The site on this Clostridia DUF3221 domain-containing protein posed a mixed chemical problem. It consisted mostly of loops, where aromatic rings that favor burial lay among polar groups and backbone that need water or a hydrogen-bonding partner. Every structure and outcome described here was computed, so all are predictions of binding and none is a measurement.

Target sequence: MKKRFSIMLYLLLTVTLMACNASASENSSPNDAPGIIGYVMEKEDDRILVIDPEAQDFSETGGVSEYYNAIWFNNAPKDIGIGEKVKVWYDYTRDSYPAQSEVMYIEVIPSQKPEGVNLTEGEALYKALTSQLLNTDSIIVVKTIEYKKETDKWDIKLKEIWSDILHDVEVDDR

Starting 65-residue minibinder: KKGYKVILVAAPLPGNAVRALAIVTLTIGEENGEPIKKKQAKKFDVANEDELERELSAWVDELLQ

The two are predicted to dock like this:
């Protein structure tokens, strides 16, 4: 009898302590600017690759004309998916390309749906990135995401960061 | 005195040729006790690894001027 009582009391204390930390951080966003804004281009369990589609131009010093900030983030929420546009706050990066970091805070930018269109931009991008017509193992960045009324399809241009090869992927609006 | 870091991502090509992307982060100053950093990036297509080393070193030296 005494052993069962002590075990029950121990389990009760453990459960109480675990409940206090779960909810406070989900309801607020930081006041400062995010460290990166970009699309989720790849996902591995709780790691996401975020690539800023806005190029930096280094050609004045003989460098590349289109450099893209790309970061692998650990500790991403599991419900963040490929094709979503996100703001990510973080405290550090490890020196690599893509860089490596951990999510401090993440916010999904709501995907817009053009009037009279079935897919959002994020849904169209997801379909393009997972399409068997996209035949590359390289790191890719979004150049454009456009709905074409004439064909009722999405035209998505993706660029390979290494080779500068462009991929035009058509996605049906369904 | 300027500090720098280099990230080099290289791929071999046929015939010992090499293609690389080099990313250099320079420390160019300080503001409020925080270092000011400037990023530069360049692609290299060279006949071998020795040429990559020479051309990369020359480019970094130019950036540090």
């Amino acid at each position: 009898m005494k052993k069962r009582f002590s075990i029950m009391l121990y389990l009760l204390l453990t459960v109480t302590l675990m409940a206090c930390n779960a909810s406070a951080s989900e309801n607020s966003s930081p006041n400062d600017a995010p460290g990166i804004i970009g699309y989720v281009m790849e996902k591995e369990d709780d790691r996401i690759l975020v690539i800023d589609p806005e190029a930096q131009d280094f050609s004045e010093t003989g460098g590349v004309s289109e450099y893209y900030n790309a970061i692998w983030f650990n500790n991403a929420p599991k419900d963040i998916g490929i094709g979503e546009k996100v703001k990510v706050w973080y405290d550090y990066t490890r020196d690599s390309y893509p860089a490596q970091s951990e999510v401090m805070y993440i916010e999904v930018i709501p995907s817009q749906k053009p009037e009279g269109v079935n897919l959002t931009e994020g849904e169209a991008l997801y379909k393009a990135l997972t399409s068997q017509l996209l035949n590359t193992d390289s790191i890719i960045v979004v150049k454009t995401i456009e709905y074409k009324k004439e064909t009722d399809k999405w035209d998505i241009k993706l660029k390979e960061i290494w080779s500068d090869i462009l991929h035009d992927v058509e996605v049906d609006d369904r | 005195k300027k500090g720098y870091k280099v990230i080099l991502v290289a791929a071999p090509l046929p015939g010992n040729a090499v293609r690389a992307l080099a990313i250099v982060t320079l420390t160019i100053g300080e503001e409020n006790g925080e270092p000011i950093k400037k990023k530069q990036a360049k692609k290299f297509d060279v006949a071998n690894e020795d040429e990559l080393e020479r051309e990369l070193s020359a480019w970094v030296d130019e950036l540090l001027q």

The binder met the target chiefly with three strands. The first faced the target's D95, S96 and W162, the second its Y67, Y97 and W162, and the third its F58, Y67 and the loop from T61 to V64. Each variant was compared with the parent, the best design up to that point.

The first variant combined K to R at position 5, I to V at position 7 and A to L at position 11, and predicted affinity was essentially unchanged. On strand 1, arginine preserved the salt bridge to the target's D95 and also reached A22, while the smaller valine still rested against D95 and S96. The loop leucine traded a glancing contact with the target's W162 for one with its L9. The parent was kept.

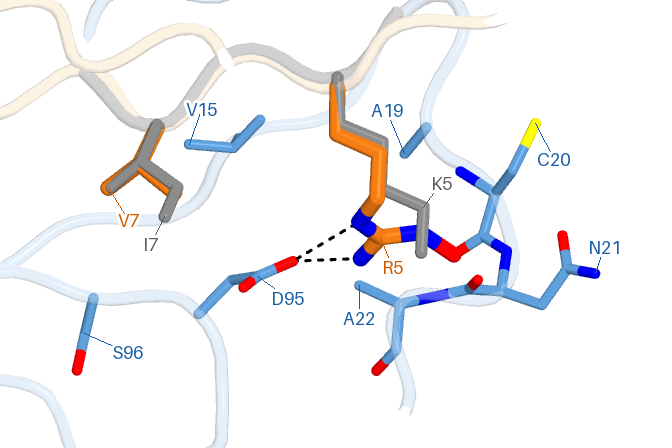
The I to V at position 7 and K to R at position 5 mutations near target A22, D95 and S96, with the old binder overlaid on the new pose, old side chains gray, new ones orange and target residues blue. Throughout, dashed lines are the polar contacts of just the one model drawn; the description keeps to bonds found in a majority of the models.

With T to I at position 27 and K to L at position 39, the predicted effect was positive. Position 27, on strand 2, had no lasting target contact either way. On strand 3, leucine lay against the target's F58 and Y67, as lysine had. An uncharged, branched side chain plausibly suited those rings better, although the binder also moved and neither mutation was tried alone. This variant became the parent.

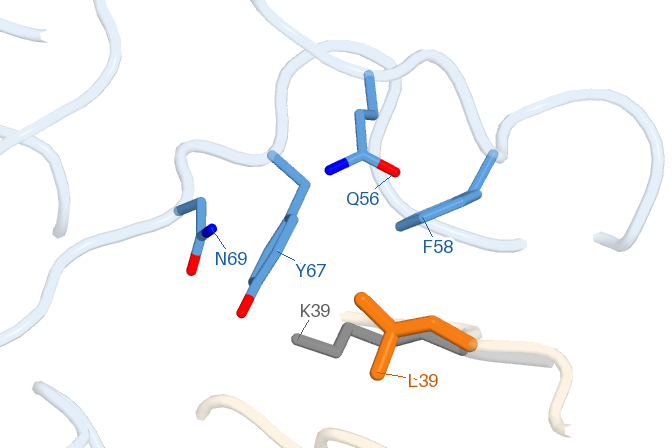
The K to L mutation at position 39, with target F58 and Y67.

Pairing V to T at position 9 with K to Q at position 38 left the ranking about level. Threonine exchanged valine's nonpolar contact with the target's W162 for a hydrogen bond to the backbone of Y97, perhaps an even trade. Position 38 stayed out of the interface, and neither mutation was retained.

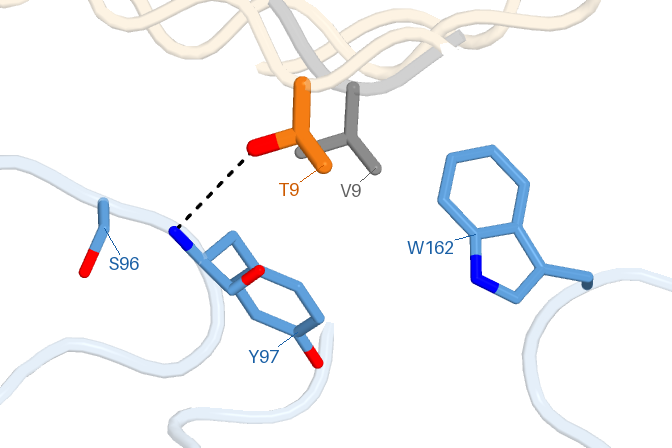
The V to T mutation at position 9, with target S96, Y97 and W162.

I to M at position 7, together with K to R at position 37, was predicted to diminish binding. Methionine covered the target's D95 and S96 just as isoleucine had, and arginine lost only a faint contact with S23. These contacts offered little explanation for the decline, and the parent stood.

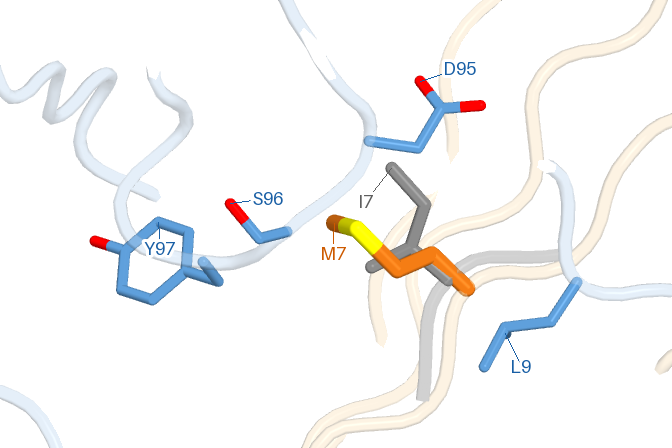
The I to M mutation at position 7 near target D95, S96 and Y97, with the old binder overlaid on the new pose.

A variant carrying K to M at position 5, A to K at position 41 and K to R at position 43 ranked far lower and was dropped. No reliable complex emerged, leaving only the parent's contacts to reason from. Methionine could not have kept the salt bridge to the target's D95. The binder's A41 had nestled against F58 and Y67 while hydrogen bonding backbone to backbone with V64, so lysine may have been too large there. Arginine might also have disturbed K43's bonds to the target's D164 and the backbone of I161 and W162.

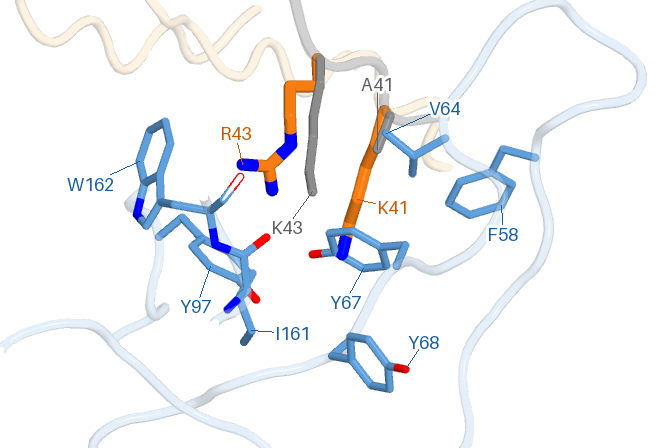
The A to K at position 41 and K to R at position 43 mutations, overlaid on the earlier design's pose near target F58, V64, Y67, I161 and W162.

Predicted affinity decreased sharply with V to I at position 9 and L to Q at position 21, and this variant too was discarded without a trustworthy placement. In the parent, both residues touched the target's W162, and L21, on strand 2, also touched Y97. A polar amide among those rings was a plausible cause, but crowding by isoleucine could not be excluded.

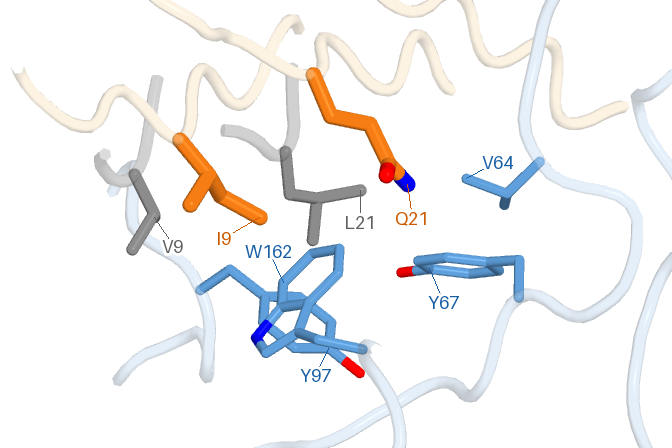
The L to Q at position 21 and V to I at position 9 mutations, with target Y67, Y97 and W162.

I to M at position 23 with Q to L at position 40 gave a much poorer predicted binder, so the parent remained. Its binding mode was uncertain. Leucine could not reproduce glutamine's side-chain hydrogen bond to the target's T61, and flexible methionine may have fitted Y67 and Y97 less well than isoleucine.

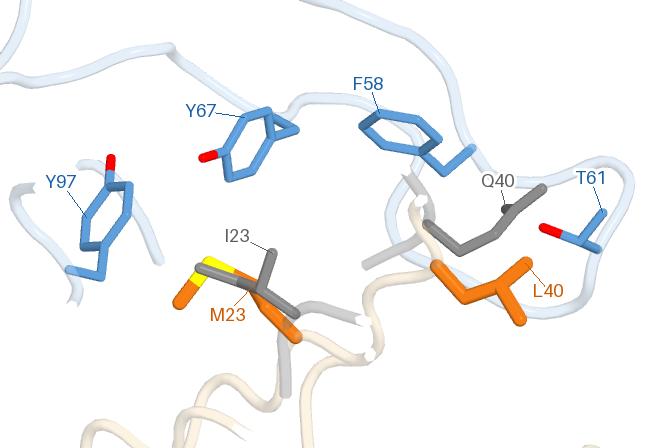
The I to M at position 23 and Q to L at position 40 mutations, with target F58, T61, Y67 and Y97.

The single mutation F to Y at position 44 was predicted to boost binding and was carried forward. Neither ring made a sustained target contact from this strand 3 position. The binder settled differently, however, and L63 on its helix came against the target's T61, suggesting an indirect benefit.

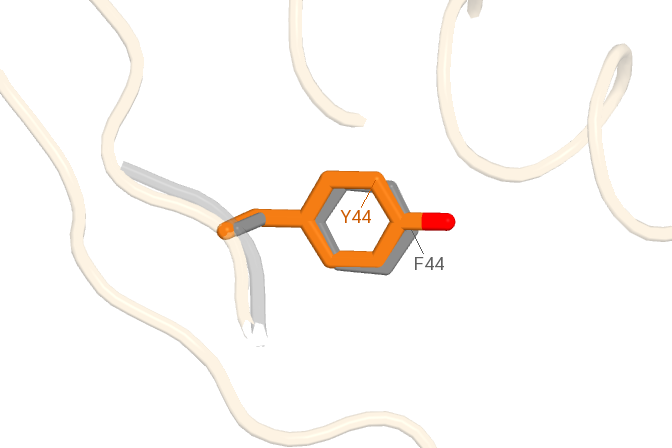
The F to Y mutation at position 44, with the old binder overlaid on the new pose and no target residue near enough to draw.

Predicted affinity increased with A to P at position 10, N to D at position 32 and Q to T at position 40. Threonine kept the hydrogen bond to the target's T61, and its nonpolar contact moved to F58, as befits a residue bearing both a hydroxyl and a methyl. Proline only grazed the target's W162, but the binder's A11 and K43 now leaned on that ring, while L21 left Y97. The loop aspartate made no lasting contact. The credit could not be divided, and all three mutations entered the parent.

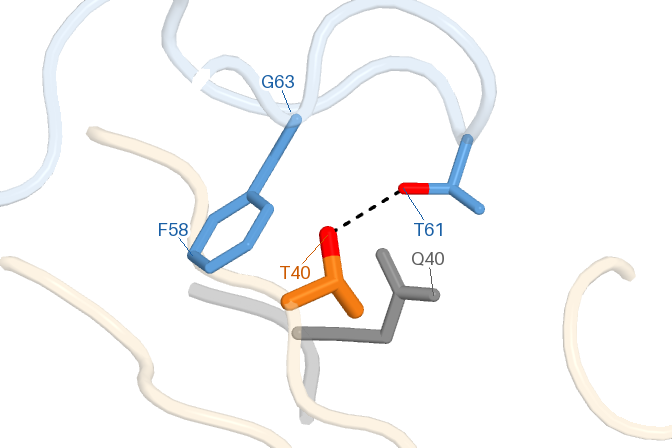
The Q to T mutation at position 40, with target F58, T61 and G63.

The combination of I to M at position 23, T to E at position 40 and L to W at position 52 had a strongly negative predicted effect. Methionine still met the target's Y67 and Y97, and glutamate still bonded to T61, but position 40 lost F58. The helix tryptophan stayed clear of the target. Elsewhere, the binder's K42 gained contact with G62, and its K5 stopped resting on D95. No single cause stood out, and the set was rejected.

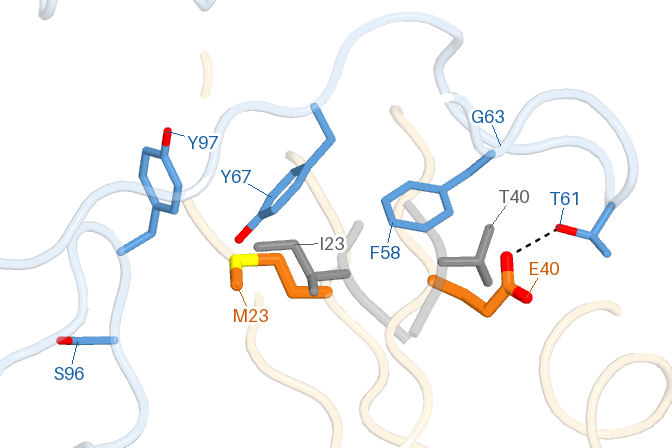
The I to M at position 23 and T to E at position 40 mutations, with target F58, T61, Y67 and Y97.

P to K at position 10, I to V at position 28 and K to Y at position 37 made no appreciable difference to predicted binding. None of the new residues engaged the target steadily. The binder's L21 regained the target's Y97, while A11 left W162 and L39 left Y67, changes that may have offset one another. The parent was retained.

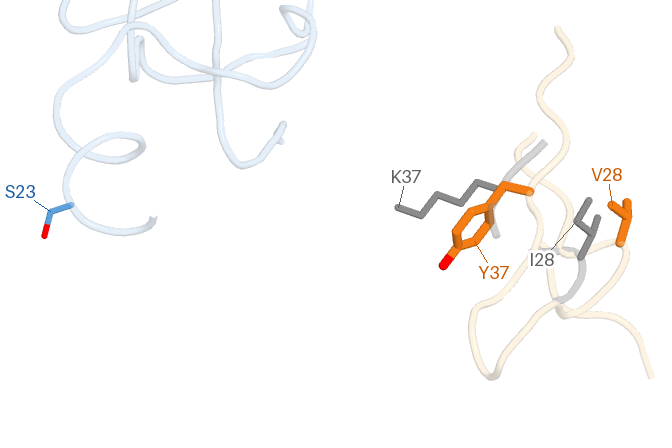
The K to Y at position 37 and I to V at position 28 mutations, with target S23.

T to E at position 40, this time with E to A at position 49, ranked lower and was not adopted. Glutamate again held the target's T61 but gave up F58, whereas the helix alanine lost only a marginal contact with F5. The recurrence suggested that a long, charged side chain suited position 40 less well than threonine, although it was never tested alone.

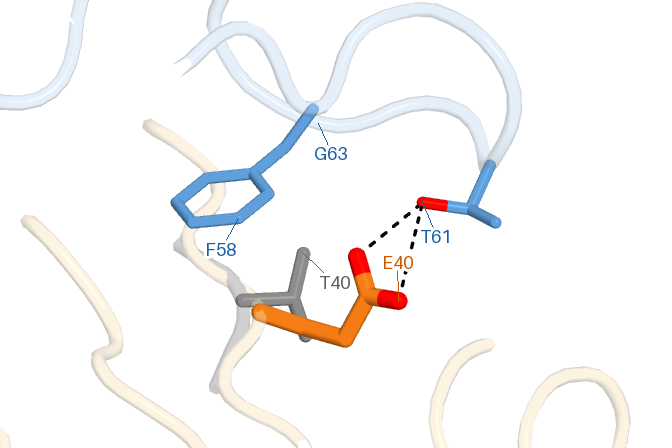
The T to E mutation at position 40, with target F58, T61 and G63.

For L to F at position 8 with P to V at position 10, the predicted effect was neutral, and the parent stayed. Neither new strand 1 residue held a target contact, and proline's light touch on the target's W162 appeared dispensable.

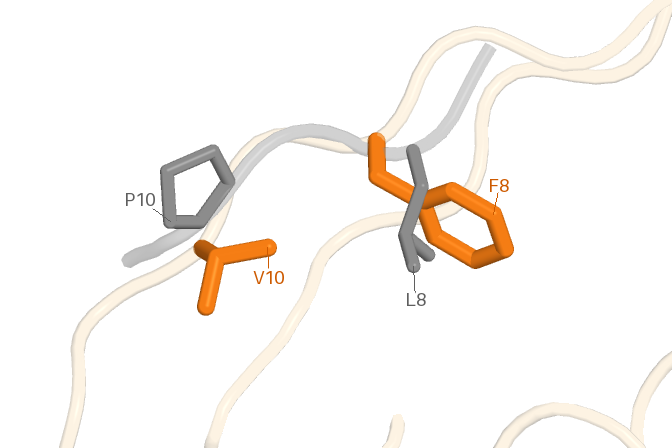
The L to F at position 8 and P to V at position 10 mutations, with the old binder overlaid on the new pose and no target residue within drawing range.

A variant with I to D at position 23, L to Q at position 39 and D to V at position 50 ranked far below the parent and was set aside. Aspartate and glutamine both hydrogen bonded to the target's Y67, but position 23 lost Y97 and position 39 kept nonpolar contact only with F58. The binder's K43 also lost its bond to the W162 backbone, though L21 recovered Y97. The helix valine had no steady partner. The new bonds probably failed to repay the cost of stripping water from polar groups beside aromatic rings.

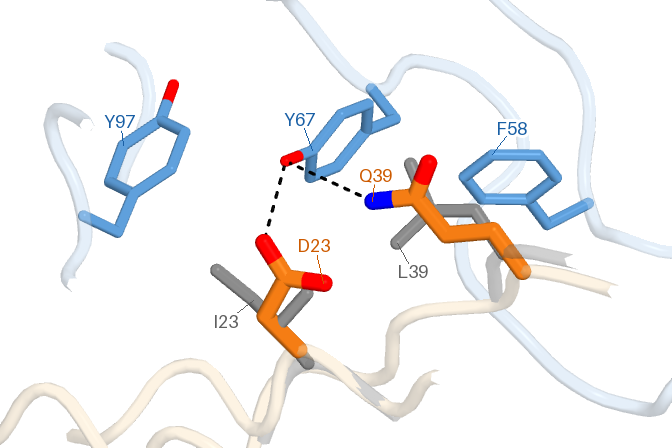
The L to Q at position 39 and I to D at position 23 mutations, with target F58, Y67 and Y97.

On its own, L to I at position 8 ranked about the same as the parent and was not kept. The binder moved, but neither isomer made a persistent target contact.

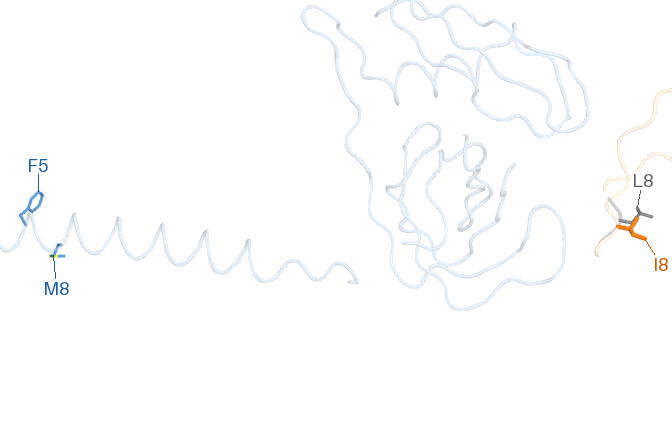
The L to I mutation at position 8, with target F5 and M8.

A to E at position 11 and L to I at position 21 yielded a comparable predicted binder, leaving the parent in place. Isoleucine maintained contact with the target's W162. Glutamate and the binder's K43 no longer lay against that ring, but its I23 now did, perhaps compensating.

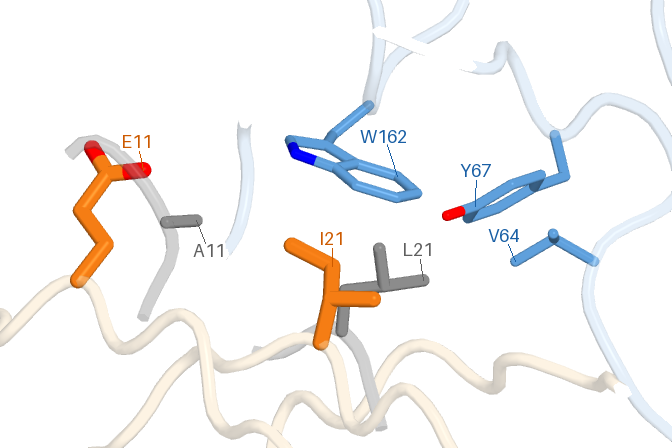
The L to I at position 21 and A to E at position 11 mutations, with target V64, Y67 and W162.

The best design overall therefore carried P10, I27, D32, L39, T40 and Y44. It ranked far higher than the starting design, with a confidently predicted interface.

Final sequence: KKGYKVILVPAPLPGNAVRALAIVTLIIGEEDGEPIKKLTAKKYDVANEDELERELSAWVDELLQ

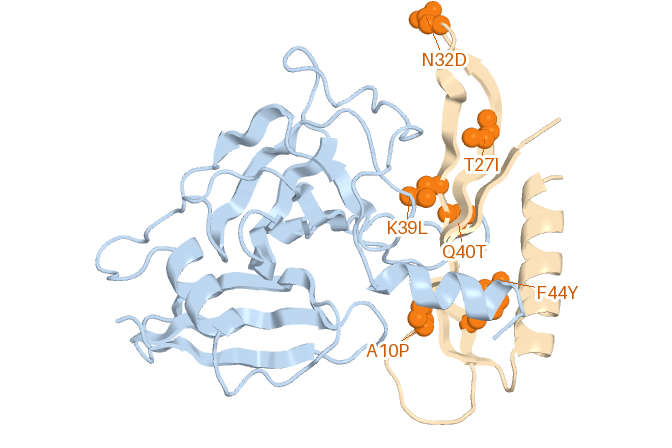
The whole final complex, with the target pale blue, the binder pale orange and side chains that differ from the start as orange spheres.

Taken together, the predictions favored nonpolar cover for the target's aromatic rings: binder L39 and a small A41 against F58 and Y67, I23 against Y67 and Y97, and leucine or isoleucine at position 21 against W162. The binder's V9, A11 and P12 added further cover for W162, although positions 9 and 11 accepted polar replacements. Position 7 took isoleucine or valine beside the target's D95 and S96.

The favored polar anchors were a positive charge at position 5 for the target's D95, T40 for T61, and K43 for the backbone of I161 and W162. The A41 backbone paired with the target's V64, and the binder's W59 and L63 supported the contact with T61. Tyrosine was preferred at position 44 despite lying outside the interface, while positions 8 and 10 were permissive.

The predictions disfavored variants with polar replacements at positions 21, 23 and 39, methionine at 7 or 23, leucine or glutamate at 40, or lysine at 41 alongside changes to K5 and K43. Each of these came with other mutations, so they were grounds for caution rather than isolated effects.